Student: Which surface of the flagellar protein FliT, from Desulfitobacteriaceae, does this antibody Fv cover?

Target: MGEKTAQALWQEYHFLTKEMLKFLTKQDMELFYNLMNQREHLQRLIERAPDDGFKVSPAGRNLLREIRQDSQAIIEAMQIRMGSSKRQHQVSKAYGAASTTAVSQMNLKR

Starting design: VH: EVQLVQSGAEVKKPGESLKISCKGSGYGTGIYWVAWVRQMPGKGLEWMGMIYPEDGDTRYSPSFQGQVTISADKSITTAYLQWSSLKASDTAMYYCARQLGIGLPYFGYWGQGTLVTVSS VL: DIVMTQTPLSSPVTLGQPASISCRSSQSLLHSDGNNYLSWLQQRPGQPPRLLIYKASNRASGVPDRFSGSGAGTDFTLKISRVEAEDVGVYYCMQTLQTPYTFGGGTKVEIK

Folding the sequences together gives this model.
């Protein structure tokens, strides 16, 4: 028996995504990157969690849609914020890859 | 389009309380810092503090800590600046300003200003 | 607190000639994310401030290309390539790297 269901893990992932967006807006970048690391950890747990049917439920589909929307807003804000430097490109690419991985899990049947 | 509309000019006596407002249209979710900026007659700009209306997180300049209260009502997208006891030295123009965008802590939208006059 | 120092205090300029305004900060405004957290604001007589430049060099929407910002770290410059009558006013630099946020003392641009 696992400690958390896939539903619970996705709900935490959603919360962390909202917190990332908030602290990016607040310019608390230390906390933003800390939250990003926590969200990456949750992603690994979600990958291992048994399928409980949450992702195909109406609530699950709605929550995953919100995660995708908020993750895209974070990516776009990071791109605008960073300018066109090599550092900006690398941060956007690394964050984009993490976001893409989460989106891929939301569309798992592919 | 983002607009910040401030409450009208105020004429007050020392010792009176006052609360002025800054209402945003186009705020959407209320997920942006709103700052208050003072400009004394003939002087430059001073950042008084700011609030994140979504969670009430409030940051004050040390020069204004304990002198004013910054608050917000996110349900009506309005920020407030408040004095419990006005002084003649509070006579100034007061602006609200909102950050330009997510991850952009540059104040891109400004209210029209509220002139506060405190005299006996 | 980060102290912002502007020079000159006043800049009388002949119409059509360039103007240059300096802003220096007591600490670097370069964040580890590669951005300089420096803005330039314009305040025309009787009007609220208006954002001209953010991230030291990015023009805000609707700002004419005769305005340009440059610099990094502690030393920043706003240039107006050809001053027009509508450019009269006071210009402020502002840092938003850390609270309390602070402004320069302002530079008055006027037509001589």
């Amino acid at each position: 028996m696992g400690e958390k269901t896939a539903q619970a893990l996705w709900q935490e992932y959603h919360f962390l995504t909202k917190e990332m967006l908030k602290f990016l807006t607040k310019q608390d970048m230390e906390l933003f990157y800390n939250l990003m690391n926590q969200r990456e950890h949750l992603q690994r747990l979600i990958e291992r969690a048994p399928d409980d049917g949450f992702k195909v439920s109406p609530a699950g589909r709605n929550l995953l849609r919100e995660i995708r929307q908020d993750s895209q807003a974070i990516i776009e804000a990071m791109q605008i914020r960073m300018g066109s430097s090599k550092r900006q490109h690398q941060v956007s690419k690394a964050y984009g890859a993490a976001s893409t991985t989460a989106v891929s899990q939301m569309n798992l049947k592919r | 389009e983002v607009q910040l509309v401030q409450s009208g000019a105020e004429v007050k006596k020392p010792g009176e309380s006052l609360k002025i407002s800054c209402k945003g249209s186009g705020y959407g979710t209320g997920i942006y810092w709103v700052a208050w900026v003072r400009q004394m007659p003939g002087k430059g700009l001073e950042w008084m503090g700011m609030i994140y209306p979504e969670d009430g997180d409030t940051r004050y300049s040390p020069s204004f800590q304990g002198q004013v209260t910054i608050s917000a009502d996110k349900s009506i997208t309005t920020a407030y600046l408040q004095w419990s006891s006005l002084k003649a030295s509070d006579t100034a123009m007061y602006y609200c300003a909102r950050q330009l965008g997510i991850g952009l802590p540059y104040f891109g939208y400004w209210g029209q200003g509220t002139l506060v006059t405190v005299s006996s | 607190d980060i102290v912002m120092t502007q020079t000159p205090l006043s800049s009388p300029v002949t119409l059509g000639q360039p103007a240059s305004i300096s802003c220096r900060s007591s600490q670097s405004l370069l964040h580890s994310d590669g951005n300089n957290y420096l803005s330039w604001l314009q305040q025309r007589p009787g009007q609220p401030p208006r954002l001209l430049i953010y991230k030291a060099s990015n023009r805000a929407s609707g700002v004419p290309d005769r305005f340009s910002g440059s610099g990094a770290g502690t030393d920043f410059t706003l240039k107006i390539s050809r001053v027009e009558a509508e450019d009269v006013g006071v210009y402020y630099c502002m840092q938003t790297l850390q609270t309390p946020y602070t402004f320069g003392g302002g530079t008055k641009v006027e037509i001589k």

Tutor: Mainly two helical stretches, around L21 to K26 and A77 to M82, plus the loop residue Q27. Bare residue names are the target's; HC and LC mark the binder's heavy and light chains, each numbered sequentially. Every structure and outcome here comes from computation, not from an assay.

Student: Does HC I31→Y + HC Q99→E + HC I102→V + HC L104→N reduce binding?

Tutor: No, predicted binding rises greatly, and this mutant becomes the working design. In CDR-H3, HC N104 keeps leucine's contact with I80 and adds a hydrogen bond to the A77 backbone. HC V102 retains L21 and T25 but releases L24 and A77, and HC E99 loses glutamine's bond to the T25 backbone. In CDR-H1, HC Y31 rests against L21, whereas isoleucine only grazed T25. The binder also shifts, and no single substitution can take the credit.

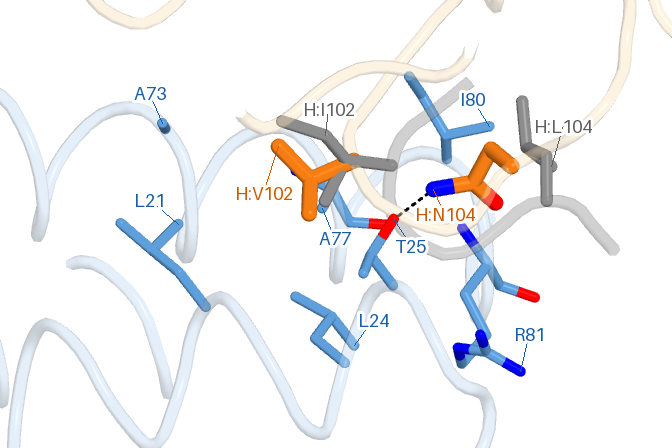
HC I102→V + HC L104→N near L21, T25, A77 and I80, with old side chains gray, new ones orange and target residues blue. Each close-up shows one of several predicted models, with close polar atoms joined by dashes; the description keeps to bonds found in a majority of the models.

Student: Rate HC V102→I + HC N104→E as a modification.

Tutor: Very harmful, most likely. No reliable complex is predicted, so the new contacts are unknown. Glutamate's side chain cannot donate asparagine's hydrogen bond to the A77 backbone, which may contribute.

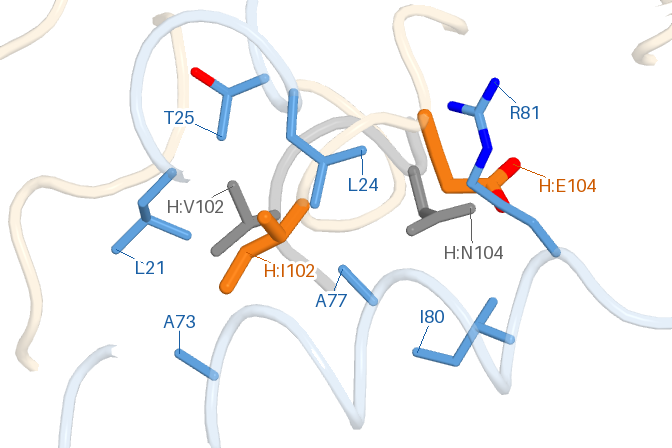
HC V102→I + HC N104→E near L21, T25, A77 and I80.

Student: Relative to the working design, is HC Y52→V + HC G103→E tighter or looser?

Tutor: Far looser in the prediction, with no dependable placement. HC Y52, in CDR-H2, was lying against T25, and the HC G103 backbone was hydrogen-bonded to Q27. That stretch of CDR-H3 may need glycine's small size or flexibility.

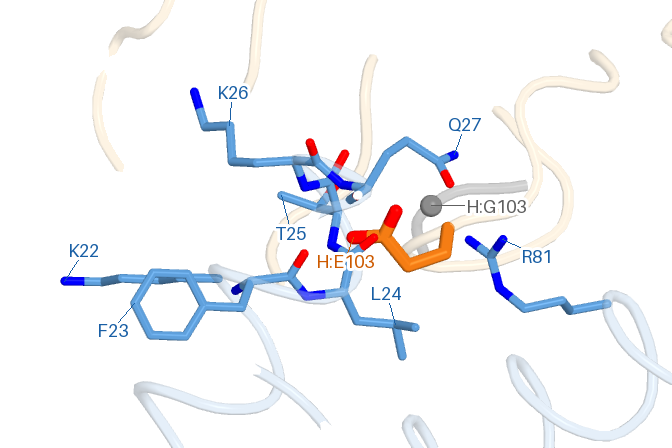
HC G103→E, overlaid on the working design's pose, near L24, Q27 and R81.

Student: What's the verdict on HC Y31→I + HC V102→A + LC N35→Q + LC K55→M?

Tutor: Unfavourable, with weaker predicted binding. HC I31 still meets L21, but HC A102 only skims the L21 and T25 surface that valine covered. LC Q35, in CDR-L1, loses the bond to the R81 backbone. LC M55, in CDR-L2, leans on I80 instead of bonding to the backbone of I80, R81 and G83. Thinner packing and lost hydrogen bonds could both matter.

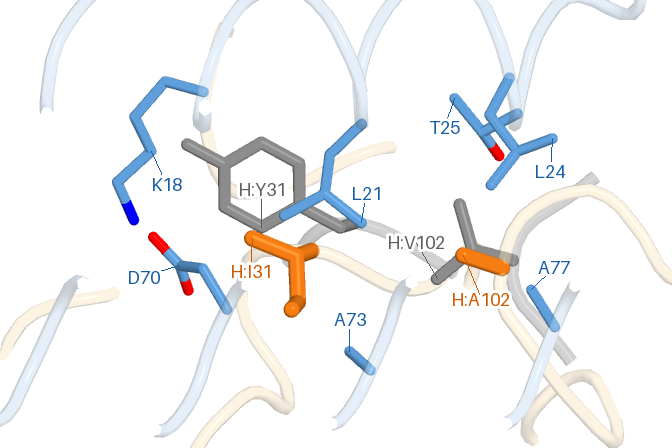
HC V102→A + HC Y31→I near L21, L24, T25 and A77.

Student: Does HC G103→Q + LC K55→V reduce binding?

Tutor: Yes, predicted binding falls sharply, and the binder's position becomes uncertain. Glutamine may crowd the loop beside Q27, while valine cannot make lysine's side-chain hydrogen bonds.

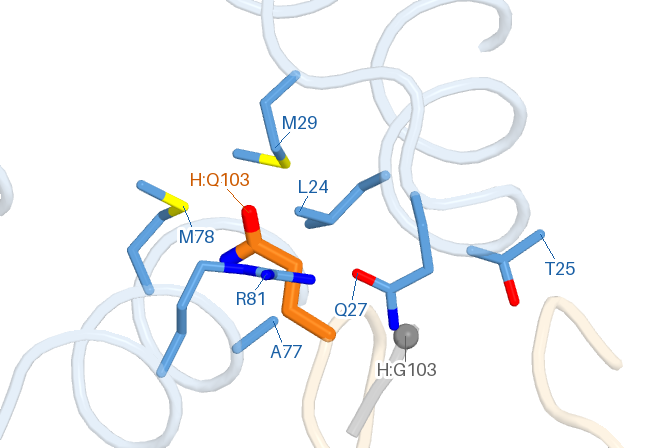
HC G103→Q, overlaid on the working design's pose, near L24, Q27 and R81.

Student: How would you rate HC Y52→Q + LC K55→E?

Tutor: Neutral, most likely, so the working design stays. HC Q52 hydrogen-bonds to T25 where tyrosine packed, and LC E55 trades lysine's backbone bonds for a salt bridge with R87. The binder moves, gaining contacts with D70 and E76 while HC V102 leaves T25. Gains and losses may cancel.

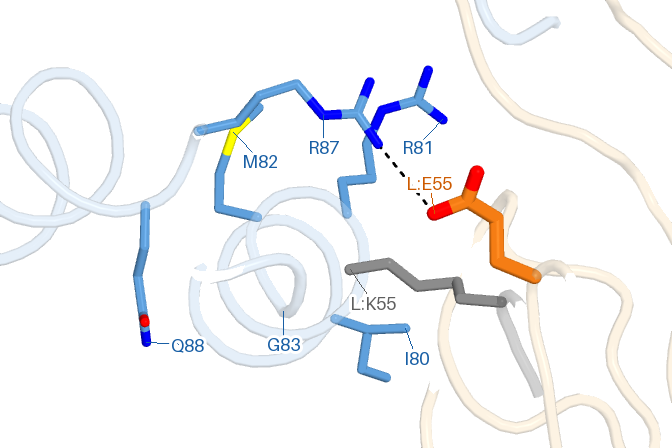
LC K55→E near I80, R81, G83 and R87.

Student: Is the mutant HC Y27→R + HC G103→L + LC Y54→P + LC N58→L tighter or looser?

Tutor: Much looser, as modelled, without a trustworthy arrangement. HC Y27 had no stable contact, but the framework residue LC Y54 lay against I80, and LC N58 bonded to the G83 backbone. Proline could distort that region, and leucine may not fit beside Q27.

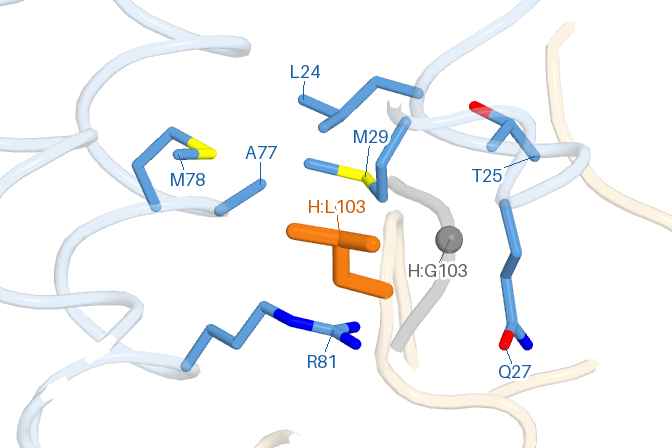
HC G103→L near L24, Q27, M78 and R81.

Student: And the verdict on HC G103→S + HC N104→W?

Tutor: Strongly unfavourable for predicted binding, with no clear docking. Even serine may disturb the approach to Q27, or bulky tryptophan may not fit where asparagine bonded to A77. The pair cannot separate these possibilities.

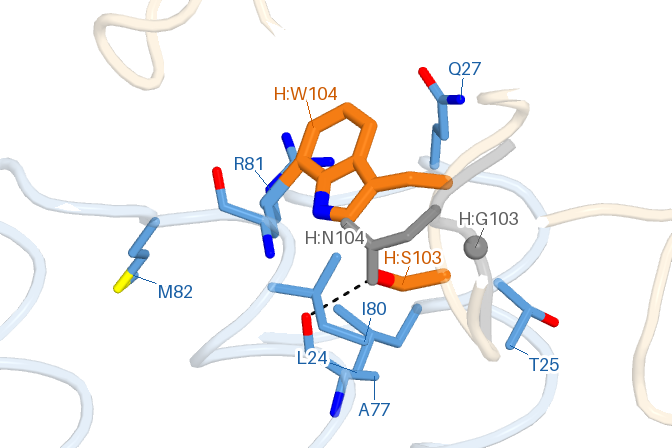
HC G103→S + HC N104→W near Q27, A77, I80 and R81.

Student: Does HC Y52→N + LC D33→N weaken binding?

Tutor: No, it is predicted to strengthen it, and both substitutions join the working design. HC N52 replaces ring packing on T25 with a hydrogen bond. HC W33 now bonds to T25 too, and HC Y32 to E76. LC N33 gives up the salt bridge with R81, so that bridge seems dispensable here. A small amide plausibly suits threonine's hydroxyl, though neither substitution appears alone.

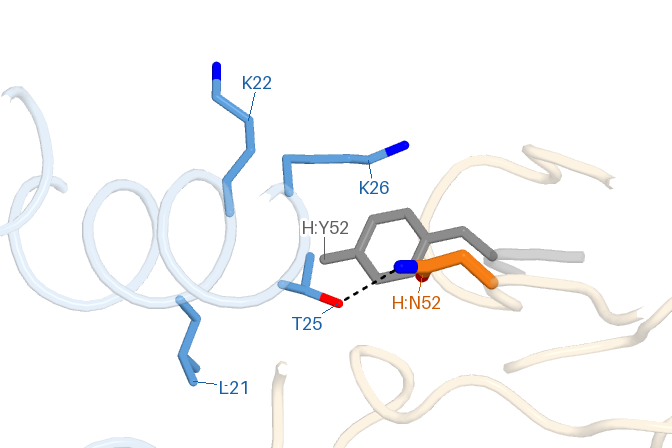
HC Y52→N near L21, K22, T25 and K26.

Student: Rate HC Y31→L + HC P105→I.

Tutor: Harmful, most likely. HC Y31 was covering L21, K22 and T25 and bonding to T25 through its backbone; leucine keeps only L21. HC I105 loses proline's faint touch on Q27. The bonds from HC W33 and HC N52 to T25 also go, as does the HC D55 salt bridge with K26, suggesting that tyrosine helps seat its neighbours.

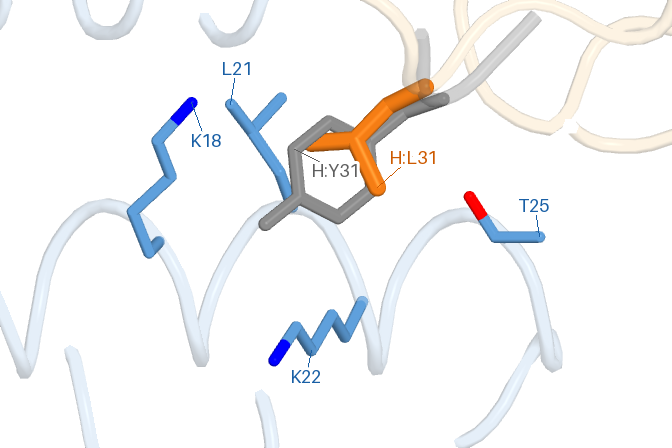
HC Y31→L near K18, L21, K22 and T25.

Student: Against the working design, is HC Y31→R + HC Y32→N + HC N52→Y + HC G101→M tighter or looser?

Tutor: Looser, by prediction. HC R31 leaves the L21 patch for a salt bridge with D70, HC N32 loses the E76 bond, and HC Y52 lies across K22, T25 and K26 without asparagine's hydrogen bond. HC M101 settles on I80, which glycine hardly reached, while HC L100 and HC Y106 come away from it. The new contacts apparently do not repay those lost.

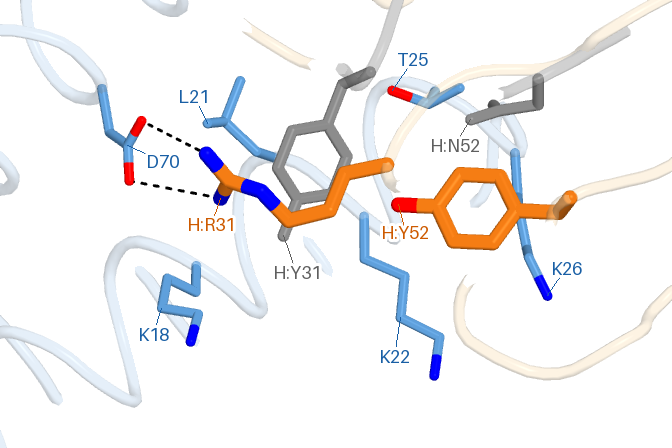
HC Y31→R + HC N52→Y near L21, T25, K26 and D70.

Student: What's the verdict on HC Y31→L + HC G101→P + HC G103→S + HC N104→E?

Tutor: Unfavourable, with far weaker binding expected and no credible complex to inspect. Replacing both glycines could restrict CDR-H3, and the mutant also removes the ring covering L21 and the amide now bonding to the backbone of A77 and R81.

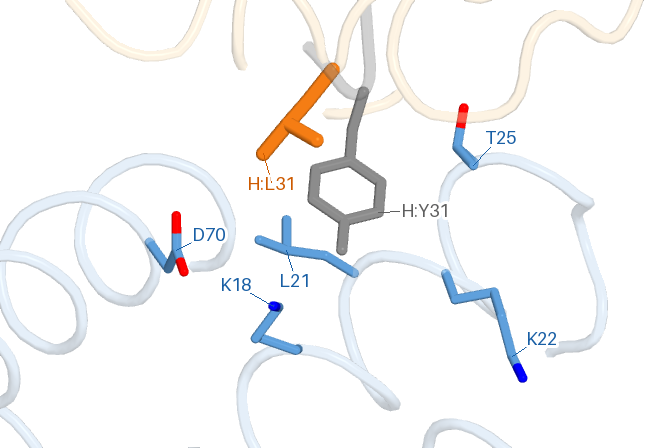
HC Y31→L, overlaid on the working design's pose, near L21, K22 and T25.

Student: Does HC D57→Q + HC E99→N reduce binding?

Tutor: Yes, drastically in the prediction, leaving the geometry unresolved. HC D57 had a salt bridge with K26, whereas HC E99 only brushed T25. Losing the charge beside K26 is a plausible cause, although HC E99 could matter in ways its contacts do not show.

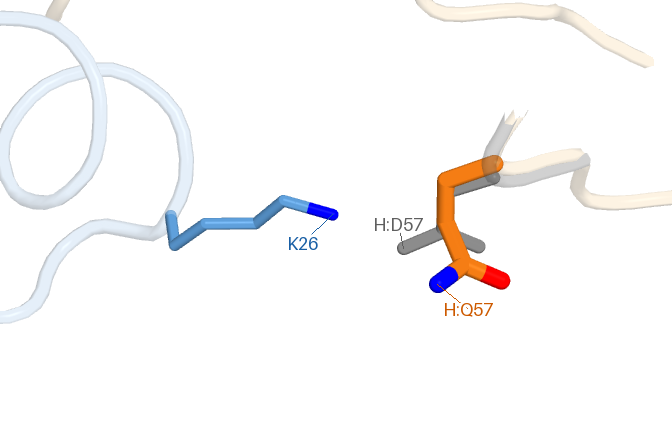
HC D57→Q, overlaid on the working design's pose, near K26.

Student: How do you rate HC D55→E + HC D57→Q + HC V102→Y + LC N33→A?

Tutor: Very harmful, most likely, and the binder cannot be placed reliably. Both aspartates paired with K26 change, and tyrosine may be too large for valine's site against L21, L24 and T25. LC N33 had little contact with R81 to lose.

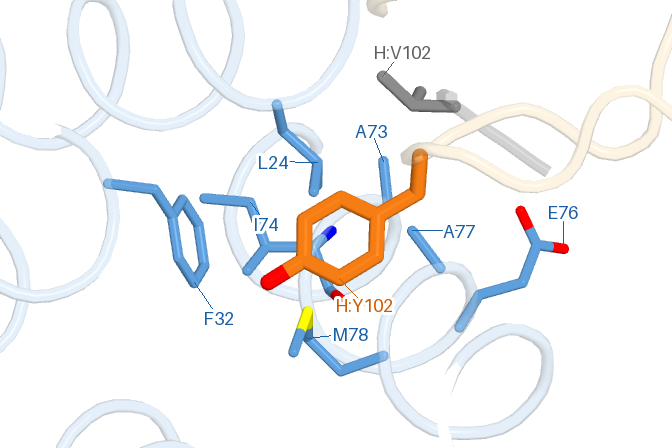
HC V102→Y, overlaid on the working design's pose, near L24, A73 and A77.

Student: Is HC D55→E + HC E99→D + HC G103→Y + LC Y54→F a tighter or a looser binder?

Tutor: Far looser, as computed, with no settled binding mode. The substitutions facing K26, T25 and I80 are chemically conservative, so the ring replacing glycine beside Q27 is the main suspect, though unproven.

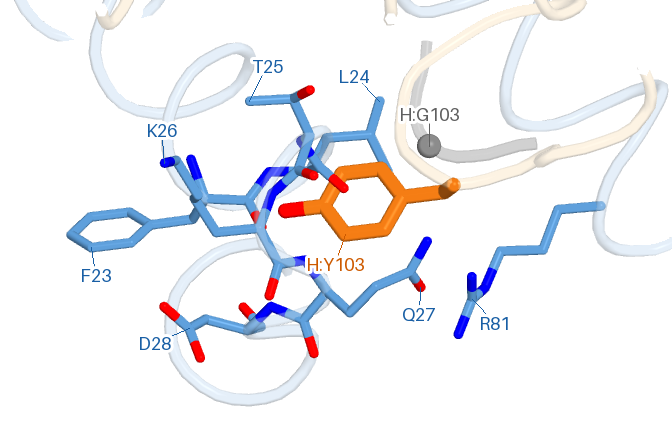
HC G103→Y, overlaid on the working design's pose, near L24, Q27 and R81.

Student: Your verdict on HC W33→H + HC N104→L?

Tutor: Unfavourable, with much weaker predicted binding. HC H33 loses tryptophan's hydrogen bonds to T25. HC L104 touches A77, I80 and R81, but its side chain cannot bond to their backbone. The binder shifts, and HC Y31 and HC N52 lose their T25 bonds too. Nonpolar contact seems a poor replacement for these polar anchors.

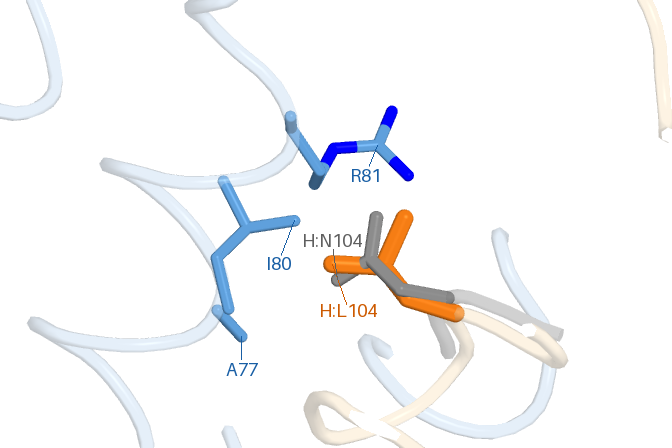
HC N104→L near A77, I80 and R81.

Student: Which design comes out best overall?

Tutor: The one carrying HC I31→Y + HC Y52→N + HC Q99→E + HC I102→V + HC L104→N + LC D33→N. It is predicted to bind far better than the start, with a confidently modelled interface.

Its sequence: VH: EVQLVQSGAEVKKPGESLKISCKGSGYGTGYYWVAWVRQMPGKGLEWMGMINPEDGDTRYSPSFQGQVTISADKSITTAYLQWSSLKASDTAMYYCARELGVGNPYFGYWGQGTLVTVSS VL: DIVMTQTPLSSPVTLGQPASISCRSSQSLLHSNGNNYLSWLQQRPGQPPRLLIYKASNRASGVPDRFSGSGAGTDFTLKISRVEAEDVGVYYCMQTLQTPYTFGGGTKVEIK

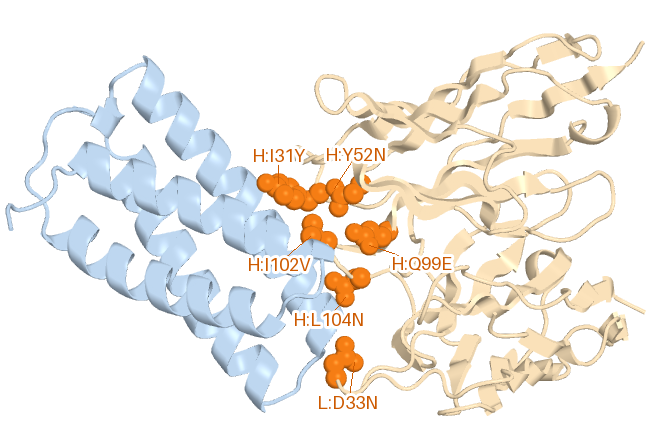
The whole final complex, with the target pale blue, the binder pale orange and side chains that differ from the start as orange spheres.

Student: So what does this target want from a binder?

Tutor: Around T25, the predictions favour a broad aromatic at HC Y31, hydrogen-bonding partners at HC W33 and HC N52, and a compact hydrophobe at HC V102, against L21 and L24. K26 pairs with the acidic HC D55 and HC D57.

On the other helix, they favour a small amide at HC N104 that bonds to the target's backbone, as LC N35 and LC K55 also do. HC L100, HC Y106 and LC Y54 give I80 nonpolar surroundings, and HC Y32 bonds to E76.

They also favour keeping HC G103 beside Q27, since every mutant replacing it fares far worse. Avoid losing the ring of HC Y31, neutralising HC D57, or swapping HC N104 for an acid or a hydrophobe. The substitutions always come in groups, so each preference remains an inference.